# Designing a minibinder against the endoribonuclease YbeY

A binder at this site had to solve a mixed chemical problem. The surface of YbeY, an endoribonuclease from Gammaproteobacteria, placed aromatic and aliphatic side chains beside acidic ones, across helices, strands and proline-rich loops. Covering the greasy parts meant approaching charges that would pay to give up their water.

Target sequence: MTAAASELERLDLDVQYALEPCPGLPDEARFQRWVLAALDGAGHPGEAALALRLVAEEEGRALNHAWRGKDYPTNVLSFPFEQPPGLDTPLPELGDLVVCAPVVAREAREQGKAEADHWAHLVVHGVLHLLGHDHQNDAEADVMEDLERRVLADLGIADPYRDDEQ

Starting minibinder, 90 residues: MHVVVRFEDENGKPRTLEADIEEELDLKDADGEPLKLVTLRLRYNGVTFLSRFPVSEKRLLKKIRRHLRVVERVFGIGEAVEELLAKIAQ

Co-folded model of the target and the binder:
């Protein structure tokens, strides 16, 4: 048994492969590693529970339309579990992520990124959203991107925002 | 769907645990199973837990149970939670 096995016991991750098998899909161990890294980087070391659903374009488009009113598949959708106002008890349930695998593959190719690195970035990004981070303005985007860089660096993954700087 | 459990707490005070479950989307997943976008609203003791999630029909009850465990953990009302689940499963 390893230290990684002990950390896996604190994470209840439900990975759902809701698509035909295709090359390049990460296995559950990779997803667990990426989610745990995001939780640690965000200062959430306790128990956590979430679902991660991998989908093809048709389902991704329909969910994005139903959830955000946009009729196109997006790379990742977050469905956060919302804490009630005035309740400060730490909640292990974080919510659900939906990742559209064909969009991930296309974006990695277009951006010249290793597909596995792009998967890791989008999973980290989605977990931070479930934890309440946002990027609706420049200040929030800067904070979230800096956190993503730190988490990905801990995973040995190159800065996904490198092209935004000189 | 609206489901209500009425009970007395340990002090004999009347309490109500409520669930409102709304389903939308007329879709099927890659396996041909009905897929739903569910809005779940749980109310207890003036507190509302709100969540919205995609779920295959065959997994819906398990997903609702996960959310009810949060309410159970926060308020210690396990018997009422199990009764609510039983009513939802009917």
């Amino acid at each position: 048994m390893t230290a990684a096995a002990s950390e896996l016991e604190r994470l209840d991750l439900d990975v759902q492969y809701a698509l035909e098998p295709c090359p390049g899909l990460p296995d559950e161990a990779r997803f667990q590693r990426w989610v745990l890294a995001a939780l640690d980087g965000a200062g959430h070391p306790g128990e956590a529970a979430l679902a991660l659903r991998l989908v093809a374009e048709e389902e991704g488009r329909a969910l994005n339309h139903a959830w955000r009113g946009k009729d196109y598949p997006t790379n990742v959708l977050s469905f956060p579990f919302e804490q009630p106002p005035g309740l400060d008890t730490p909640l292990p349930e974080l919510g659900d992520l939906v990742v559209c695998a064909p969009v991930v593959a296309r974006e990695a190719r277009e951006q010249g990124k290793a597909e596995a690195d792009h998967w890791a970035h989008l999973v980290v990004h989605g977990v931070l959203h479930l934890l309440g981070h946002d990027h609706q303005n420049d200040a929030e985007a800067d904070v979230m991107e800096d956190l993503e860089r730190r988490v990905l660096a801990d995973l040995g993954i190159a800065d996904p925002y490198r092209d935004d700087e000189q | 769907m609206h489901v209500v459990v009425r009970f007395e707490d340990e002090n004999g005070k009347p309490r109500t645990l409520e669930a409102d479950i709304e389903e939308e989307l007329d879709l099927k997943d890659a396996d041909g199973e009905p897929l739903k976008l569910v809005t779940l609203r749980l109310r207890y003791n003036g507190v509302t837990f709100l969540s919205r999630f995609p779920v295959s029909e065959k997994r819906l009850l398990k997903k609702i149970r996960r959310h009810l465990r949060v309410v159970e953990r926060v308020f210690g009302i396990g018997e009422a939670v199990e009764e609510l689940l039983a009513k939802i499963a009917q």

Every structure and outcome here was predicted by computer, and none was measured.

In the starting model, the binder's fifth strand lay against target L63, W67, F79, F81, P84 and L87. Its first helix used R59, K63 and R66 to form salt bridges with target D14, D96, D12 and E93. Each mutant was built from, and compared with, the best design so far, called the parent.

## 1. A30M and K63I

The swaps A30M and K63I made the design rank far worse. In the parent, the binder's loop residue A30 rested on target L19, and its helical K63 paired with target D96. Methionine added length and isoleucine removed a charge, but the mutant could not be placed reliably on the target, so neither new side chain could be assessed. The starting design remained the parent.

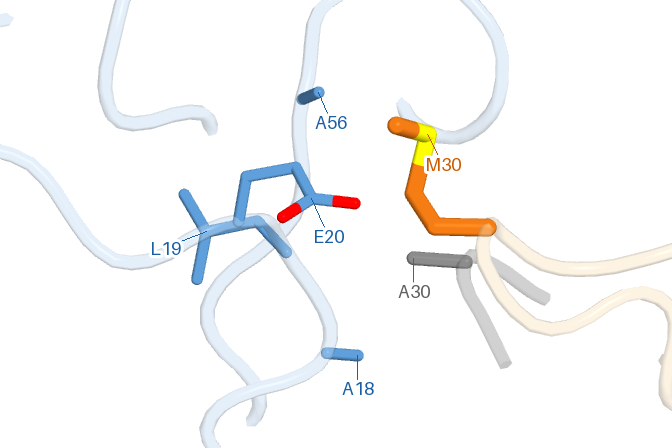
A30M near target A18, L19 and E20, with the old side chain in gray, the new one in orange and target residues in blue. Dashes in these pictures mark polar contacts in a single prediction; the discussion ignores those that don't recur across predictions.

## 2. L35Y and R59H

With L35Y and R59H, predicted affinity was lower. On the binder's fourth strand, tyrosine extended the contact at 35 from target E59 to R53 and L63 as well. In the helix, R59 had formed a salt bridge with target D14, whereas the shorter, mostly neutral histidine only grazed target Q16. Binder K62 took over the pairing with D14, perhaps an imperfect substitute, though either swap could have caused the decline. Neither was kept.

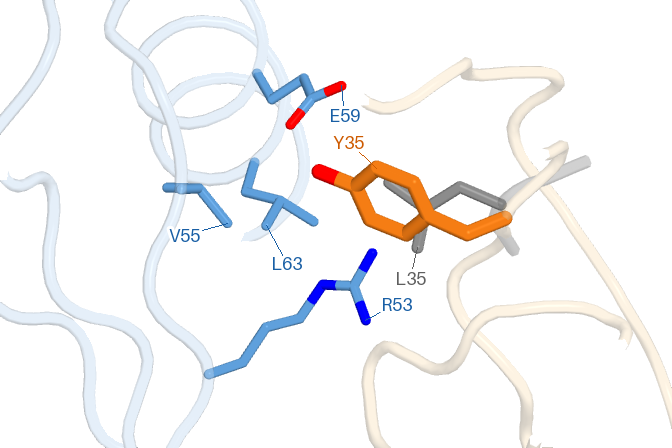
L35Y beside target R53, V55, E59 and L63.

## 3. A30Y

A30Y alone outperformed the parent in silico. Alanine had reached only target L19, while tyrosine covered A18 too. Some distance away, binder L50 gained a backbone-to-backbone hydrogen bond with target E82. A broad ring with a water-compatible tip plausibly suited this target loop, where small and greasy residues adjoined a glutamate. This mutant became the parent.

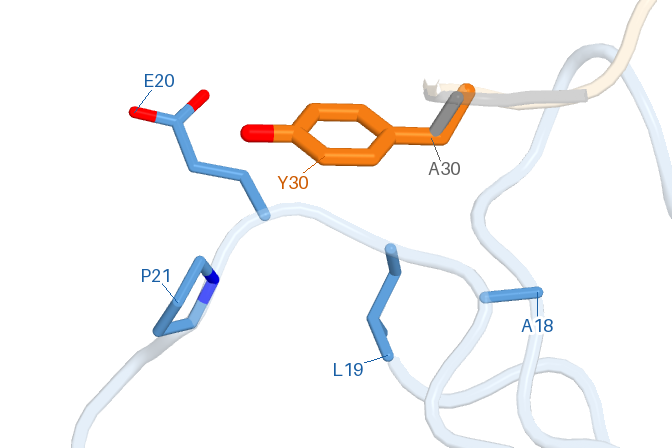
A30Y at the target loop of A18, L19, E20 and P21.

## 4. Y30F and P54I

The modelled interaction got much weaker with Y30F and P54I. Phenylalanine lacked the hydroxyl of the tyrosine that had lain against target A18 and L19. Isoleucine replaced a fifth-strand proline that had nestled against target L63 and F79, changing both side-chain shape and backbone freedom. No dependable bound arrangement emerged, so the cause stayed unresolved, and both swaps were dropped.

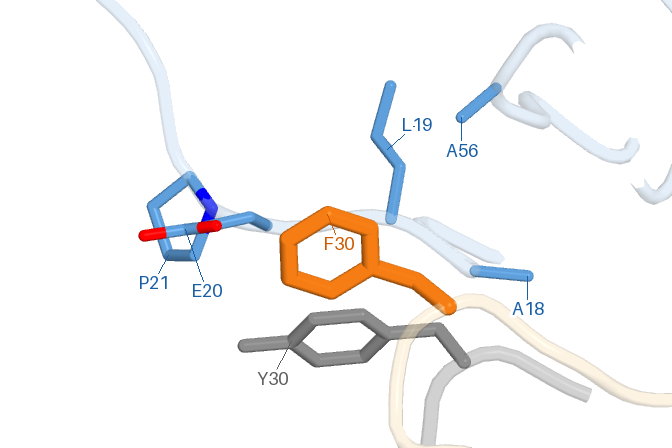
Y30F near target A18, L19, E20 and P21, with the mutant laid onto the parent's pose.

## 5. Y30M and T48F

Y30M with T48F was predicted to bind far worse. Methionine kept the contacts with target A18 and L19 and added E20. At binder position 48, threonine had brushed target P84, and the larger phenylalanine merely brushed P84 and P85, probably leaving much of its ring exposed. The backbone hydrogen bond to target E82 disappeared, but the contacts hardly explained so large a fall. The parent was retained.

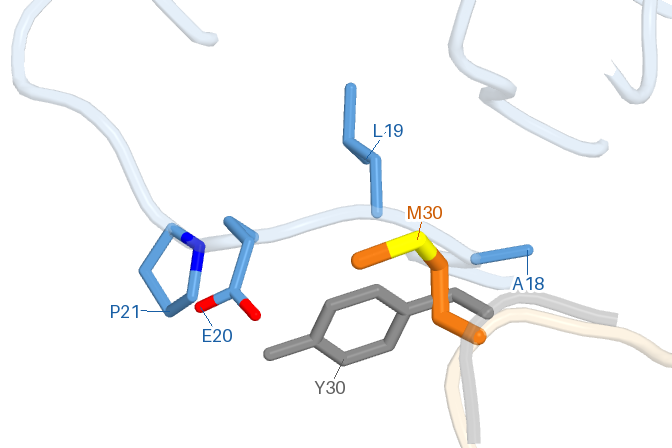
Y30M alongside target A18, L19, E20 and P21.

## 6. Y30A and L50I

The pair Y30A and L50I underperformed in silico. Alanine made only faint contact with target A18 and L19, and I50 lost the backbone hydrogen bond that L50 had made with target E82. Binder F49 also left target F81. The result fitted the earlier benefit of tyrosine at 30, although the branched isoleucine might have contributed. Neither swap went forward.

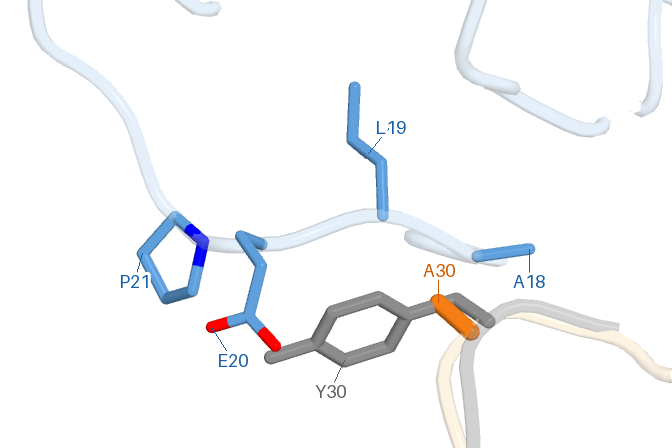
Y30A facing target A18, L19, E20 and P21.

## 7. D29E and T48Y

Predicted affinity fell sharply with D29E and T48Y. Glutamate preserved the salt bridge from binder position 29 to target R53, but brought its negative charge close to target E59. Tyrosine at 48 lost even threonine's light touch on target P84, and its neighbours V47 and F49 lost contacts with target P84, F81 and L87. Repulsion, a disturbed strand or both could have been responsible. The parent stood.

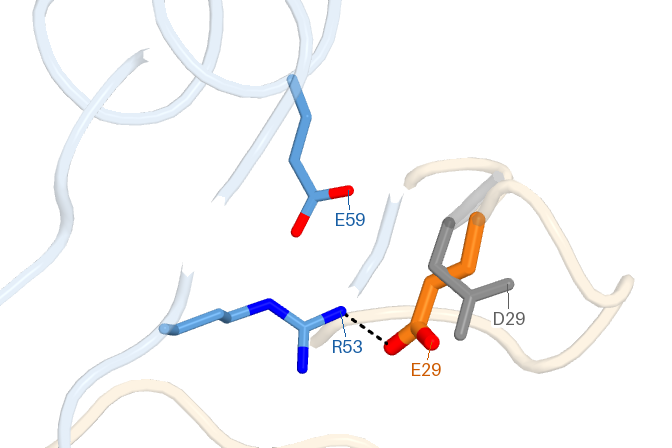
D29E near target R53 and E59.

## 8. Y30E and V70I

Y30E and V70I left the ranking about the same. Glutamate still lay against target A18 and L19, though near the like charge of target E59. In the binder helix, isoleucine extended valine's contact with target L91 to F81 and E93, so a gain might have offset a loss. The hydrogen bond to target E82 vanished again, suggesting that it was dispensable. The swaps were not adopted.

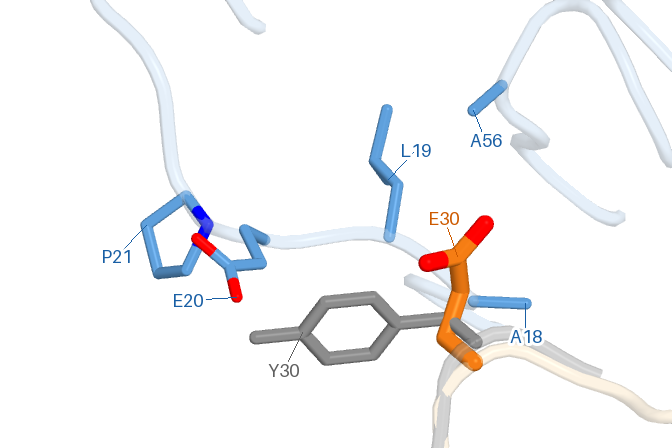
Y30E next to target A18, L19, E20 and P21.

## 9. Y30L and R52L

The mutant carrying Y30L and R52L ranked far worse. Leucine at 30 touched target L19 and E20 in place of A18 and L19. On the fifth strand, R52 had lain against target W67, and leucine kept that contact while adding F79. Arginine can lay its flat, charged end on a tryptophan ring, an attraction leucine cannot supply, but this pair did not isolate that effect. Both were discarded.

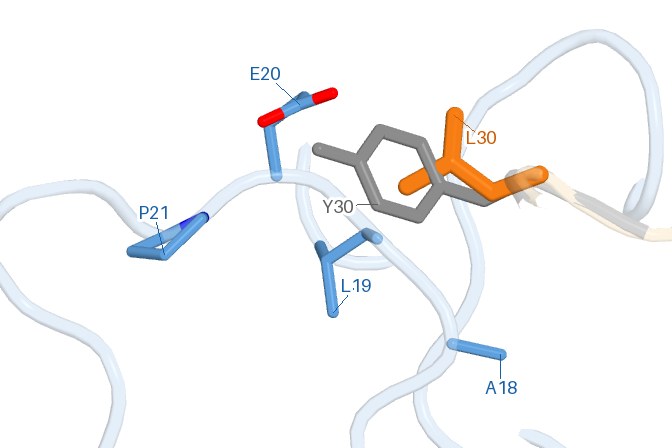
Y30L close to target A18, L19, E20 and P21.

## 10. V47Y and K63Y

V47Y together with K63Y was predicted to bind far better. Tyrosine at 47 reached target L87 as well as P84. Tyrosine at 63 gave up the salt bridge to target D96 and made no lasting target contact. Elsewhere, binder F53 settled against target A51 and R53, and binder R66 left target D12 and was now paired with D96. The gain might therefore have come from a resettled interface, with neither swap tested separately here. This mutant became the parent.

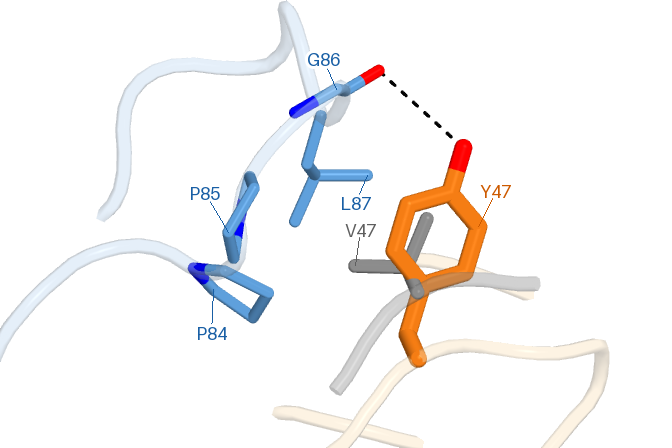
V47Y at the target loop of P84, P85, G86 and L87.

## 11. R52K and R66M

With R52K and R66M, the modelled interaction got far weaker. Lysine kept the charge at 52 and the contact with target W67, but lacked arginine's flat guanidinium group. Methionine at 66 lost the salt bridge to target D96 and scarcely reached E93. Binder F53 also slipped off target A51. Either lost arginine could have mattered, and the parent kept both.

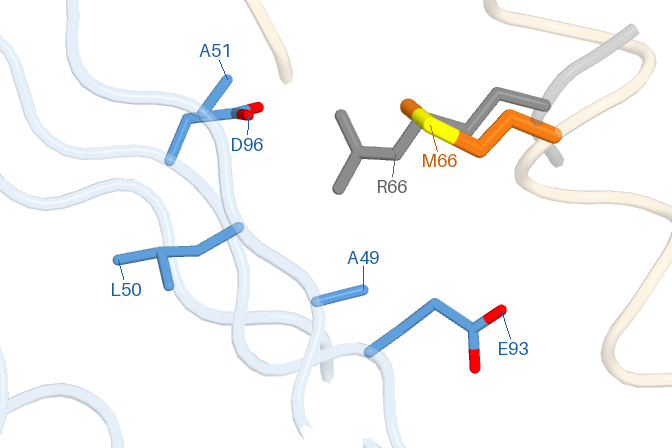
R66M near target A49, A51, E93 and D96.

## 12. L50F

L50F made no appreciable difference to predicted affinity. Leucine had only skimmed target F81, and phenylalanine skimmed F81 and E82. This strand position apparently offered the ring little surface to bury. The parent kept leucine.

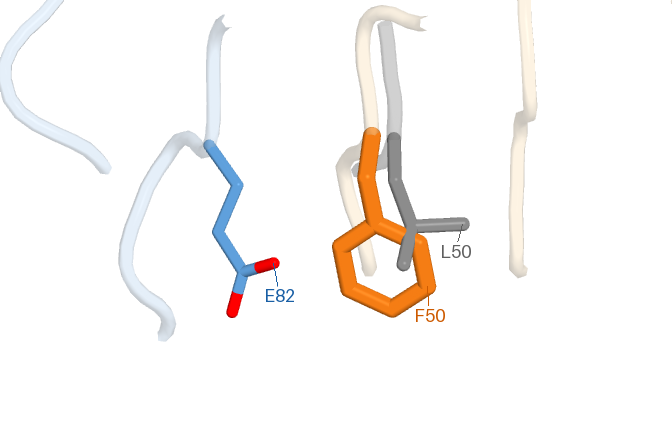
L50F beside target E82.

## 13. I88V

The I88V mutant ranked about level with the parent. Position 88 sat in the binder's second helix, where neither side chain held any contact with the target, so trimming one carbon had little to act on. The swap was not carried forward.

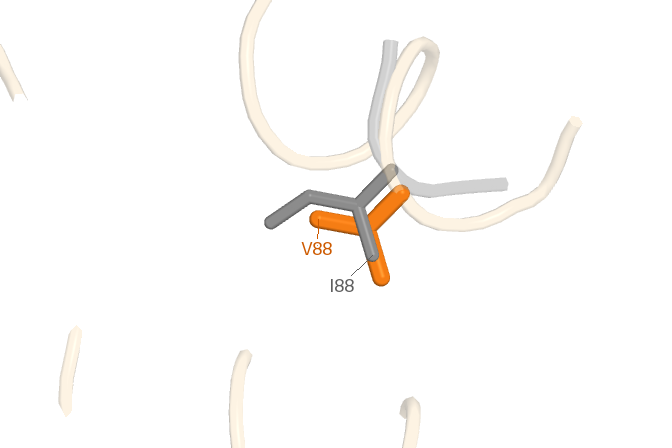
I88V, with no target residue near enough to be drawn.

## 14. R52L

On its own, R52L heavily underperformed in silico. Leucine again touched target W67 and F79, where arginine had touched W67, while binder F53 lost its contacts with target A51 and R53. This single swap showed that more hydrophobic contact at 52 need not help, and it could account for much of the fall in mutant 9. A cation–π attraction to W67, or support for the neighbouring F53, were reasonable inferences for arginine's value. Arginine stayed.

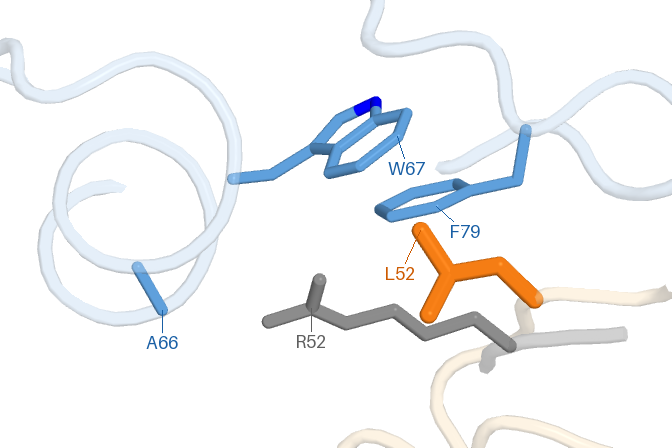
R52L among target A66, W67 and F79.

## 15. L35V and V70N

L35V and V70N raised predicted affinity. Leucine at 35 had by now been touching target R53 and E59, and the smaller valine kept only R53. Asparagine at 70 retained valine's contacts with target L91 and E93 and added a hydrogen bond to E93, a sensible match of amide to carboxylate. Binder D29 shifted toward target A18, losing both its salt bridge with target R53 and its closeness to E59. The credit could not be divided between the swaps, and both entered the new parent.

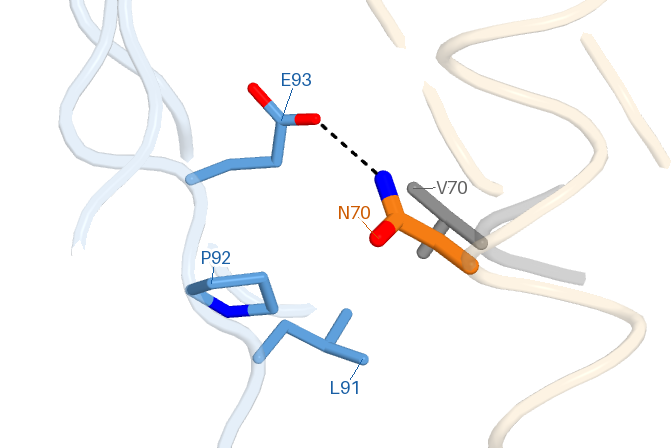
V70N against target L91, P92 and E93.

## 16. F53L and R59F

The design ranked much worse with F53L and R59F. Binder F53 had spanned target A51, R53, F79, D96, L97 and V98, mostly strand residues, whereas leucine reached only D96. Phenylalanine at 59 still touched target Q16 but could not keep the salt bridge with D14. Broad ring packing and a charge pair were lost together, and both probably counted. The parent was unchanged.

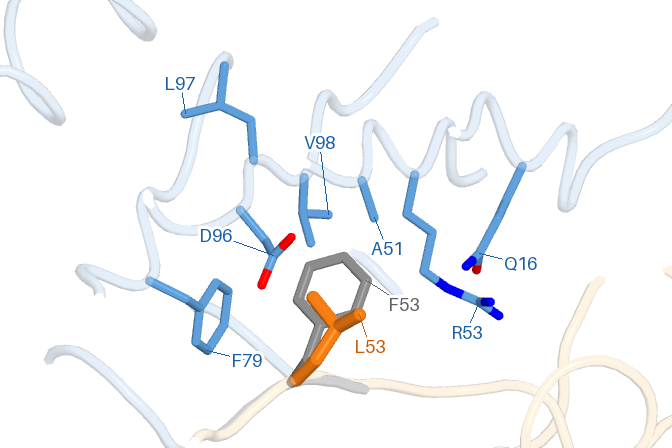
F53L facing target A51, R53, F79, D96, L97 and V98.

## 17. L50V and R73Y

L50V with R73Y performed about like the parent in silico. Binder position 50 remained marginal, with valine just brushing target F81 and E82. In the helix, R73 had paired with target E47 and leaned on P92, while tyrosine rested on T89 instead. That salt bridge thus seemed replaceable, perhaps because it was exposed to water. Neither swap was retained.

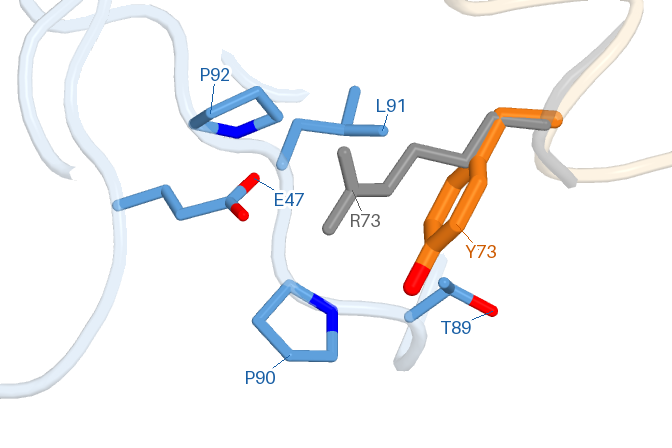
R73Y near target E47, T89, L91 and P92.

## 18. Y47V

Reverting with Y47V left the modelled interaction essentially unchanged. Valine kept target P84 but lost G86 and L87, and binder F49 and V74 shed contacts with the same loop. Since the ring was dispensable here, K63Y became the likelier source of the large gain in mutant 10, although the background had changed and Y63's own contacts offered no explanation. The parent kept Y47.

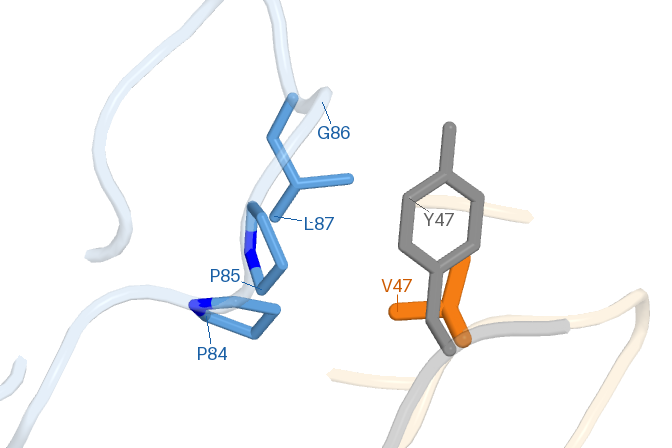
Y47V beside target P84, P85, G86 and L87.

## What this target wanted from a binder

The best design was mutant 15, carrying A30Y, L35V, V47Y, K63Y and V70N. It ranked far better than the start, and its interface was predicted with confidence.

Final sequence: MHVVVRFEDENGKPRTLEADIEEELDLKDYDGEPVKLVTLRLRYNGYTFLSRFPVSEKRLLKYIRRHLRNVERVFGIGEAVEELLAKIAQ

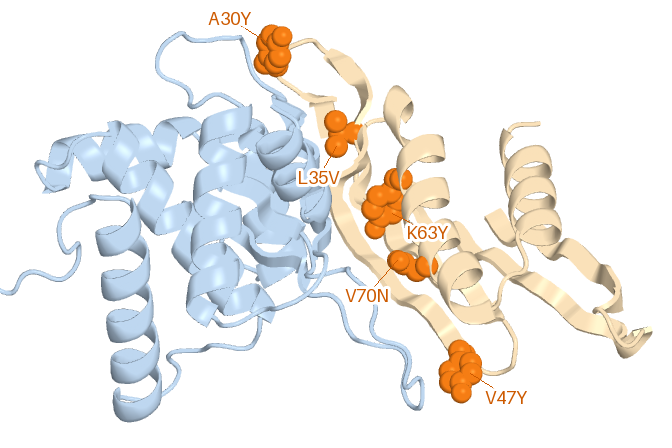
The final complex, with the target in pale blue, the binder in pale orange and the side chains changed from the start as orange spheres.

The predictions favored tyrosine over alanine at binder position 30, covering target A18 to P21, and arginine over leucine at 52, against target W67. Single swaps supported both preferences. Paired swaps suggested keeping F53 and P54 over the patch around target F79 and V98, and arginines at 59 and 66 opposite target D14, E93 and D96. They also favored Y63, possibly for an indirect reason, and the combination of a small V35 with N70 donating a hydrogen bond to target E93.

Binder positions 47, 50, 73 and 88 tolerated change. Mutants with an aromatic residue at 48, a longer acid at 29, or methionine, leucine or phenylalanine at 30 fared badly, though always alongside a second swap. Above all, the predictions argued against trading the arginines at 52, 59 and 66 for hydrophobic side chains, and against assuming that extra contacts meant a better design.